# Editing a minibinder against an RxLR effector protein

The target is an RxLR effector protein from the Patescibacteria group.

Target sequence: MKLGDFARKHKTLFWSTNAYDQLDERAVVEAVLNYGDWETVKELFSIIGIKRTAEVFREWTRPELSRTNYYPKITHYFRLYFDRYAH

Starting binder: QDDLYELLRALMDFMGMGPDDAEFIIDIGRENGLRTAADFRRFYEENRDSLSEDERRLFEEVIRMLEEQEAAQ

Modelled complex:
């Protein structure tokens, strides 16, 4: 499944656009981790892999960034999750 | 070592479980060295007769959640 097809399937996460095939990986990961349920997160992992998801998440939650698009509780949880499971 | 229990606290908060329920599970995990879903399931199976019905439901939910997290890879 391509990311555009995944976004189309889960369009409630991407309510601000109908251009699903133009969504980049960063936008998809942000929406899924911030707003998706666990089944949706697992589906994302099956499409791009847990390692790639962690890479995108870590890049955009680096402490040197002046702001992030991830909620604080989401950042806290997924940092712990990826540190434990995404080697 | 504490990374698991902080992960559990965050996860249980996401699932809408109260902080007293989280501390109950975490205290047991720390006291008994439980570090995986399998550890929690073994502890639960060995000790369920000494748990209340509410405590059994809590343990079963937490075990299922941990199993799902471990299997997501």
């Amino acid at each position: 499944m391509k990311l555009g097809d995944f976004a189309r399937k889960h369009k409630t996460l991407f309510w601000s656009t109908n251009a699903y095939d133009q969504l980049d990986e960063r936008a998809v990961v942000e929406a899924v981790l911030n707003y998706g349920d666990w089944e949706t997160v697992k589906e994302l992992f099956s499409i791009i892999g847990i390692k790639r998801t962690a890479e995108v998440f870590r890049e955009w939650t680096r402490p040197e960034l002046s702001r992030t698009n991830y909620y604080p509780k989401i950042t806290h949880y997924f940092r712990l999750y990826f540190d434990r499971y995404a080697h | 070592q504490d990374d698991l229990y902080e992960l559990l606290r965050a996860l249980m908060d996401f699932m809408g479980m109260g902080p007293d329920d989280a501390e109950f599970i975490i205290d047991i995990g720390r006291e008994n060295g439980l570090r995986t879903a399998a550890d929690f399931r073994r502890f639960y199976e060995e000790n369920r007769d000494s748990l209340s019905e509410d405590e059994r439901r809590l343990f079963e939910e937490v075990i299922r959640m941990l199993e799902e997290q471990e299997a997501a890879q």

All structures and binding changes here are computed predictions, not laboratory measurements.

## Trial 1

Looking at Leu11 to Ala with Glu68 to Asp, the predicted binding verdict is favorable. In the binder's first helix, Ala11 still touches target Tyr77. In the fourth, Asp68 gains contact with target Trp38 but stays near the like charge of Glu39. Shorter side chains may let the helices settle better, though neither edit can be credited alone. Both enter the new parent.

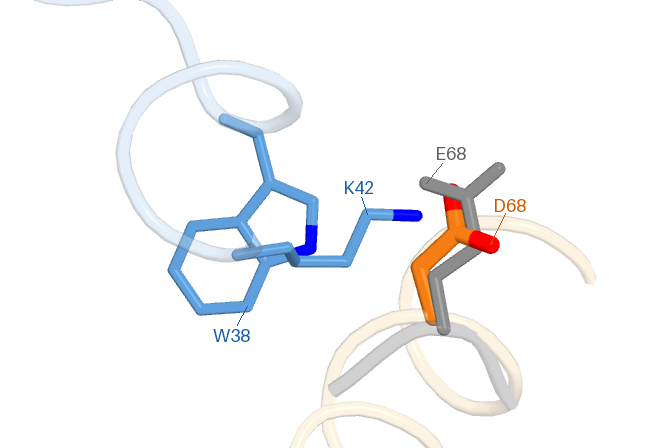
Glu68 to Asp beside Trp38 and Lys42, with the old side chain gray, the new one orange and target residues blue. Dashes in these pictures mark polar contacts in a single prediction; some don't hold up in repeat predictions, and the text doesn't count them.

## Trial 2

With Ala72 to Ser, the binder is predicted to hold the target much more loosely. Ala72, late in the fourth helix, rests against target Lys42 and Phe45, whereas serine only grazes Trp38, Lys42 and Tyr81. A hydroxyl probably suits this largely nonpolar patch poorly. The parent stands.

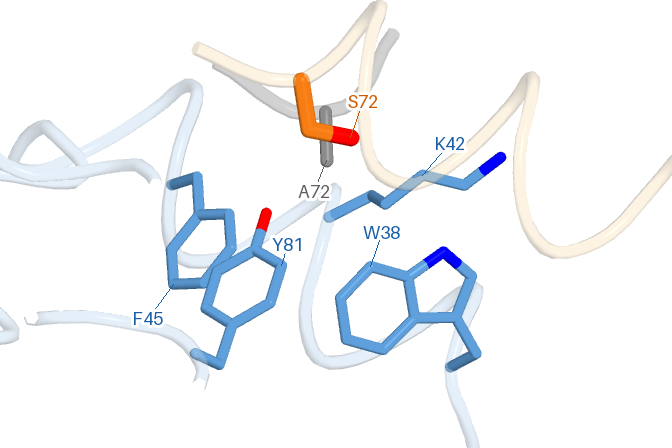
Ala72 to Ser, with target Trp38, Lys42, Phe45 and Tyr81.

## Trial 3

Our model suggests that Gln69 to Trp with Glu70 to Ile hinders recognition of the target. Trp69 keeps the hydrogen bonds to target Tyr77 and Tyr81 and spreads onto Trp38 and Tyr85, while binder Asp68 gains a salt bridge to Lys42. But Ile70 nearly loses Tyr85, and binder Phe14 slips off Lys73 and Tyr77. The bulky indole may disturb the first helix's fit, though either edit could be responsible. Both are dropped.

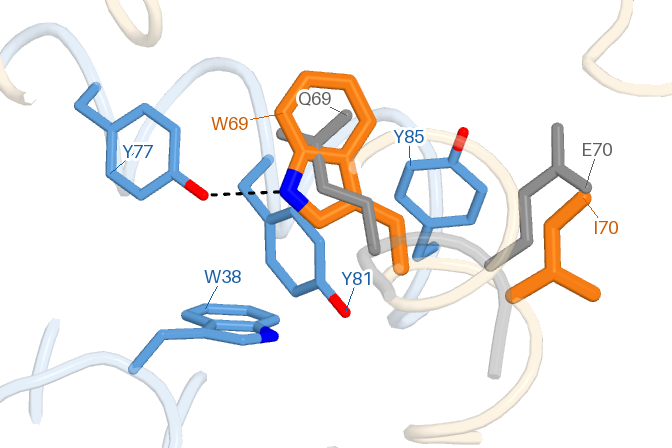
Gln69 to Trp and Glu70 to Ile, with target Trp38, Tyr77, Tyr81 and Tyr85.

## Trial 4

For Phe14 to Tyr, predicted binding moves upward. This first-helix ring originally lies against target Lys73, Ile74 and Tyr77. Tyrosine trades Lys73 for Trp38 and Phe78, and hydrogen bonds to the backbone of Gly36 in a target loop. Binder Met15 also reaches Trp38, and Asp13 leans on Lys73. The site seems to suit an aromatic ring with a polar tip, and Tyr14 joins the parent.

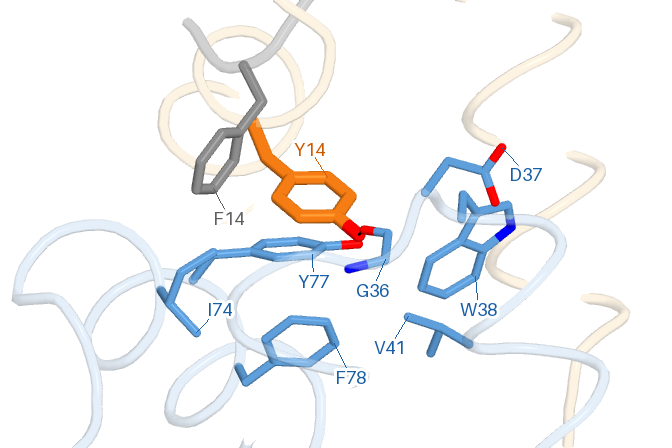
Phe14 to Tyr, with target Gly36, Trp38, Ile74, Tyr77 and Phe78.

## Trial 5

Gln69 to Arg is predicted to be about neutral for binding. Arginine preserves the contacts with target Trp38 and Tyr81 and adds a hydrogen bond to Tyr77. Meanwhile the binder loses the Tyr14 bond to Gly36, Met15's contact with Trp38 and Asp13's packing against Lys73. Gains and losses may cancel, and the parent keeps Gln69.

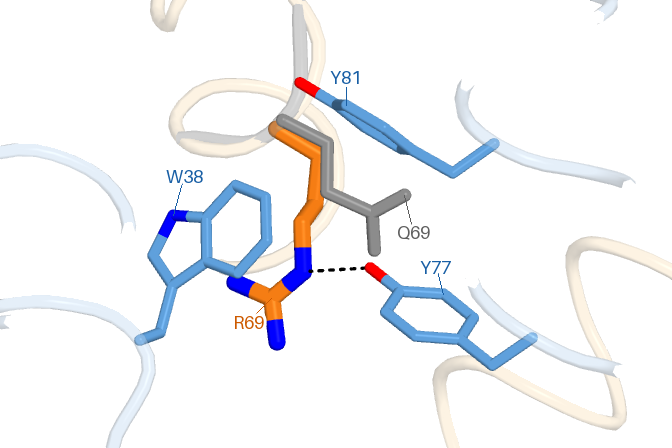
Gln69 to Arg, with target Trp38, Tyr77 and Tyr81.

## Trial 6

The takeaway for Ala10 to Leu is that predicted binding deteriorates sharply. Alanine sits against target Tyr77. Leucine reaches His76 too, but binder Tyr14 loses Phe78 and Asp13 no longer nestles against Lys73. The extra bulk probably props the first helix away from the target, so Ala10 stays.

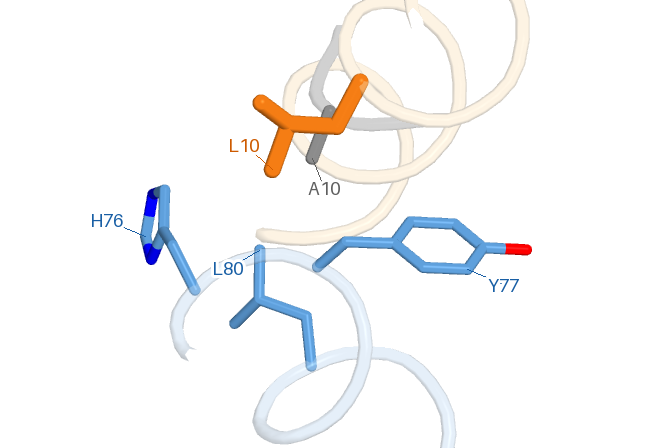
Ala10 to Leu, with target His76, Tyr77 and Leu80.

## Trial 7

Looking at Asp3 to Ala, the computed verdict is roughly neutral. Asp3, near the start of the first helix, touches target Leu80, while alanine finds no consistent partner. The binder's Tyr14 bond to Gly36 also disappears, suggesting that neither interaction is essential. The parent is unchanged.

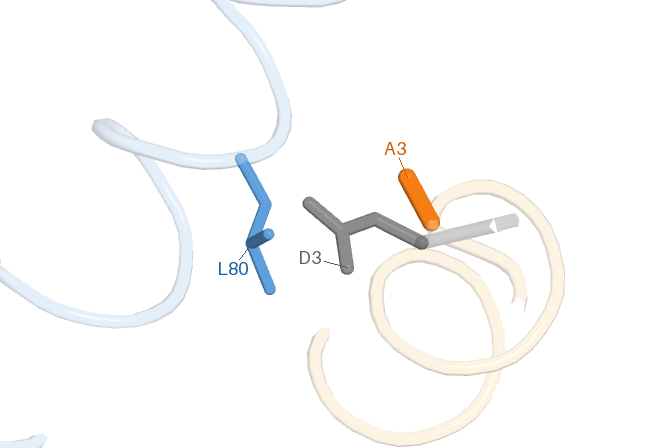
Asp3 to Ala, with target Leu80.

## Trial 8

With Ala10 to Val and Tyr14 to Phe, the binder is expected to hold the target more loosely. Val10 reaches target His76, as leucine did. Phe14 cannot bond to Gly36 and shifts toward Lys73, leaving Trp38, Ile74 and Phe78, while binder Ala11 loses Tyr77. Earlier trials make both edits plausible contributors, and neither is kept.

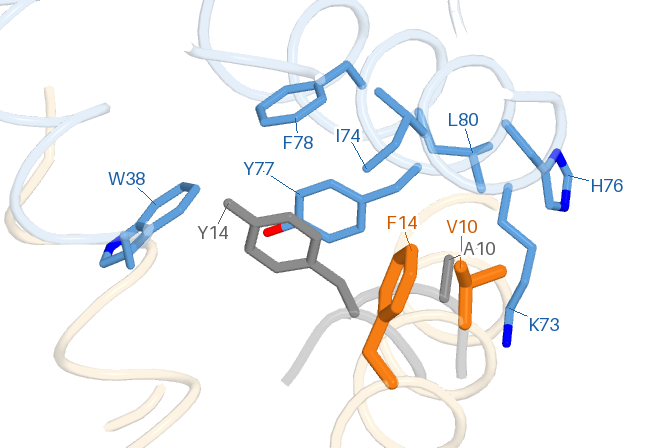
Ala10 to Val and Tyr14 to Phe, with target Trp38, Lys73, Ile74, His76, Tyr77 and Phe78.

## Trial 9

Our model suggests that Ala72 to Asp hinders recognition. Alanine's contacts with target Trp38, Lys42 and Phe45 vanish, and the carboxylate forms no lasting pair with the lysine. Binder Gln69 also loses its backbone hydrogen bond to Tyr81. As with serine, polarity seems unwelcome here, and Ala72 remains.

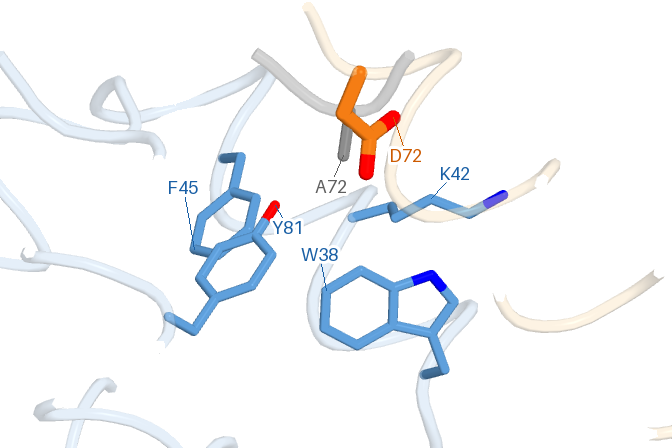
Ala72 to Asp, with target Trp38, Lys42, Phe45 and Tyr81.

## Trial 10

For Asp68 to Leu, predicted binding moves downward. The edit removes a negative charge near target Glu39, which might sound helpful, but leucine only brushes Trp38, Glu39 and Lys42. Binder Asp3 and Met15 lose their contacts too. This charged edge may offer little burial to a hydrophobic side chain, so the parent retains Asp68.

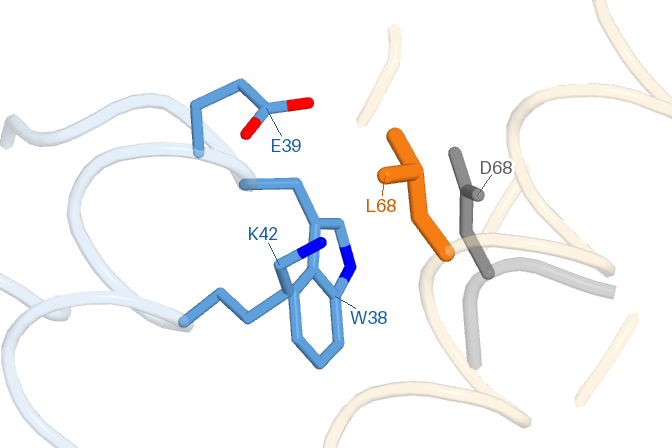
Asp68 to Leu, with target Trp38, Glu39 and Lys42.

## Trial 11

Ala11 to Val is predicted to be strongly destabilizing for binding. Both residues touch target Tyr77, so the local contacts explain little. Elsewhere, binder Asp68 gains contacts with Trp38 and Lys42, but Asp3 loses Leu80, Tyr14 its Gly36 bond and Ala72 Phe45. Valine's branched shape, less comfortable in a helix, may shift the whole fit. Ala11 stays.

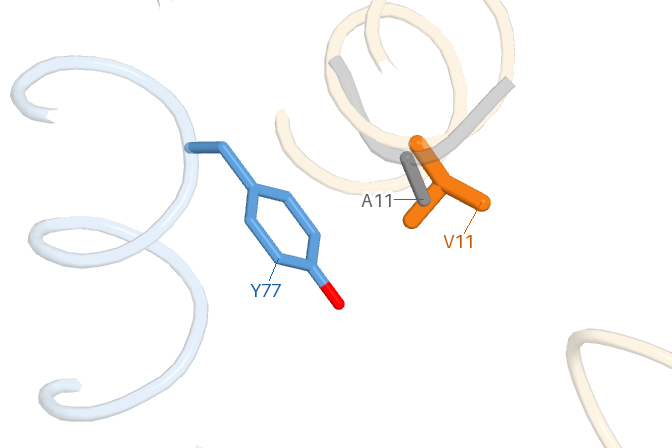
Ala11 to Val, with target Tyr77.

## Trial 12

The takeaway for Gln73 to Phe is that predicted binding holds about steady. The binder's last residue lies against target Ile50 and Tyr85 in either form. A chain end is often mobile, which may be why the ring adds nothing evident. The edit is not kept.

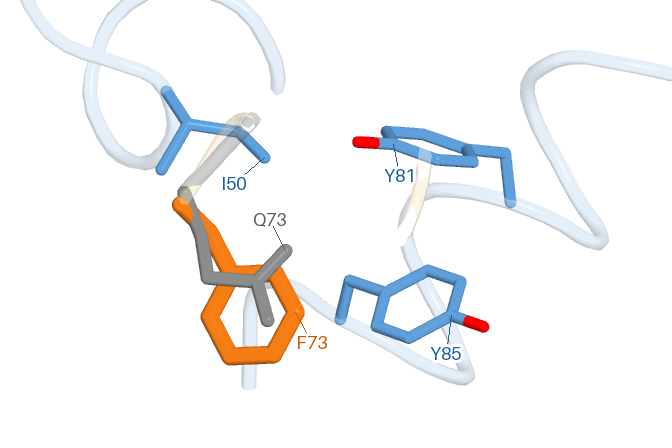
Gln73 to Phe, with target Ile50, Tyr81 and Tyr85.

## Trial 13

Looking at Ala72 to Trp with Gln73 to Leu, the predicted verdict is about neutral. Trp72 keeps target Lys42 and Phe45 but loses Trp38, and Leu73 keeps Tyr85 but loses Ile50. Since a large ring is tolerated at 72, at least in this pairing, serine and aspartate probably suffered from polarity rather than size. The parent stands.

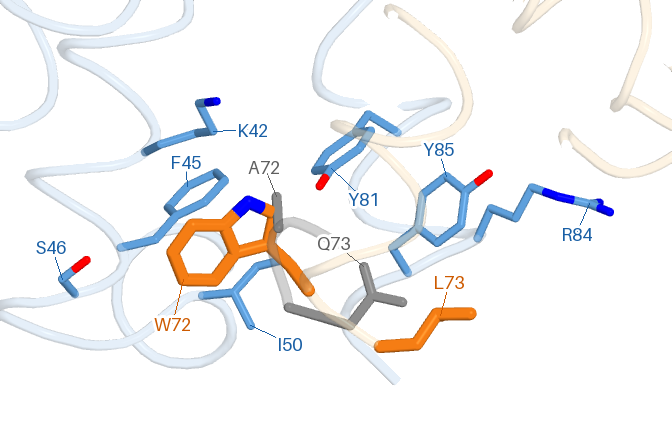
Ala72 to Trp and Gln73 to Leu, with target Lys42, Phe45, Ile50 and Tyr85.

## Trial 14

With Leu7 to Asp, the modelled binder holds the target far more loosely. Leu7 sits among target Tyr77, Leu80, Tyr81 and Arg84. Aspartate forms a salt bridge with Arg84 but abandons both tyrosines, and binder Asp3, Tyr14 and Met15 lose interactions as well. An ion pair apparently cannot repay the lost hydrophobic burial, so Leu7 stays.

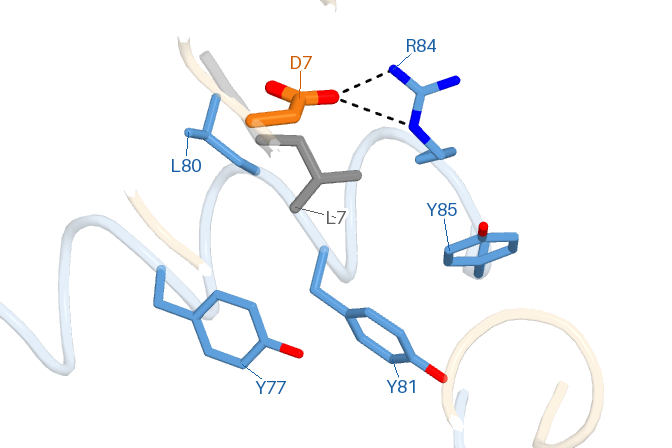
Leu7 to Asp, with target Tyr77, Leu80, Tyr81 and Arg84.

## Trial 15

Our model suggests that Ala11 to Arg greatly hinders recognition. Arginine keeps target Tyr77, adds a hydrogen bond to it and reaches Trp38. However, binder Met15 and Gln69 both lose Trp38, and Tyr14 loses its Gly36 bond. Taken with valine, this suggests that bulk at 11 disrupts neighboring contacts. The edit is dropped.

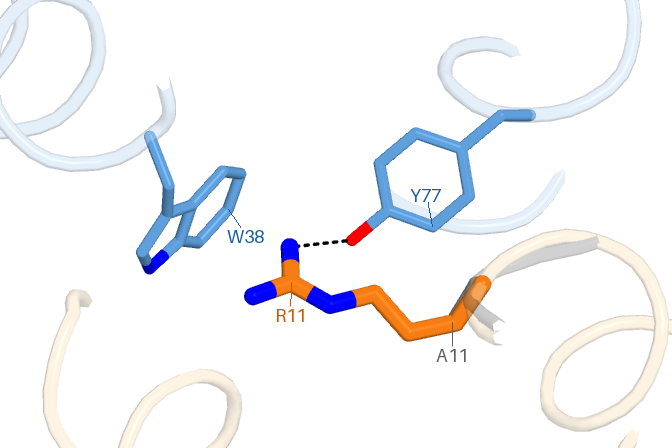
Ala11 to Arg, with target Trp38 and Tyr77.

## Trial 16

For Asp13 to His with Arg35 to Gln, predicted binding moves downward. His13 still touches target Lys73 but lacks a complementary negative charge. Gln35, in a binder loop, removes a like charge near target Arg84 yet makes little contact with it. Losing the acid could matter, but the edits cannot be separated, and neither is kept.

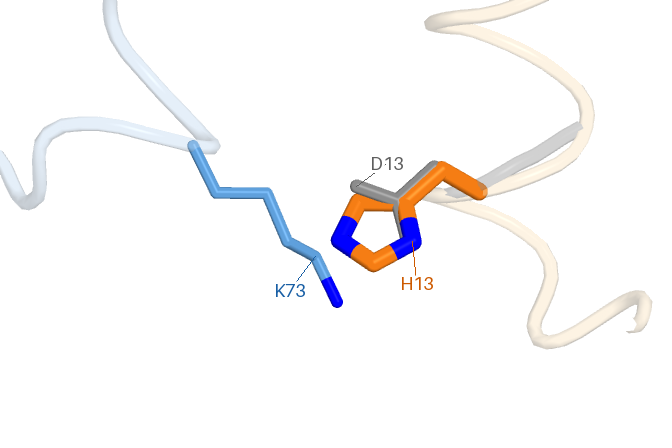
Asp13 to His, with target Lys73.

## Trial 17

Gln69 to Met is predicted to be stabilizing for binding. Methionine keeps target Trp38 and Tyr81, including the backbone hydrogen bond, and extends to Tyr85. Binder Arg35 gains a backbone hydrogen bond to Arg84, while Asp13 loses its packing against Lys73. A slender, flexible, nonpolar chain probably fits these rings better than glutamine, arginine or tryptophan. Met69 is carried forward.

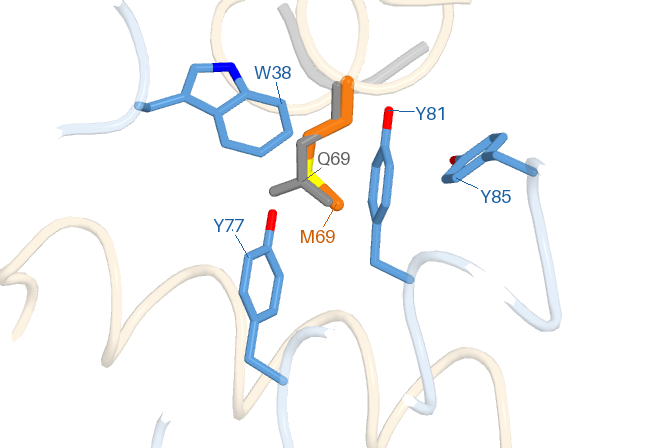
Gln69 to Met, with target Trp38, Tyr77, Tyr81 and Tyr85.

## The final design

The best design carries Leu11 to Ala, Phe14 to Tyr, Glu68 to Asp and Gln69 to Met. It is predicted to bind far better than the starting binder, with a confidently modelled interface.

Final binder: QDDLYELLRAAMDYMGMGPDDAEFIIDIGRENGLRTAADFRRFYEENRDSLSEDERRLFEEVIRMLEDMEAAQ

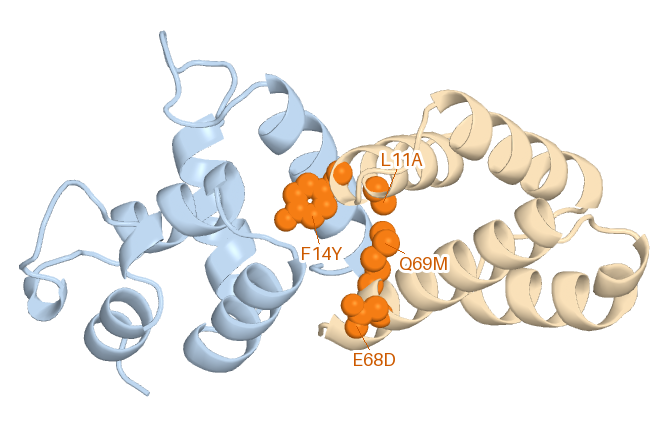
The final complex, with the target pale blue, the binder pale orange and side chains that differ from the start as orange spheres.

## What this target wants

The predictions favor covering the target's aromatic surface, centered on Trp38, Tyr77 and Tyr81, with the binder's first and fourth helices. In the first, they favor hydrophobic Leu7 and small alanines at 10 and 11 against target Tyr77. Position 14 does best as tyrosine, its ring among target Trp38, Ile74, Tyr77 and Phe78 and its hydroxyl able to reach Gly36.

In the fourth helix, they favor flexible, nonpolar Met69 and a nonpolar residue at 72 against target Lys42 and Phe45, where alanine suffices. Acids suit the edges: binder Asp13 and Asp68 form salt bridges with target Lys73 and Lys42 in the final model. Binder positions 3 and 73 appear tolerant.

The changes to avoid are charge at binder position 7, bulk at 10 or 11, leucine at 68, and serine or aspartate at 72. A new hydrogen bond or salt bridge does not improve the prediction here when it costs the surrounding nonpolar fit.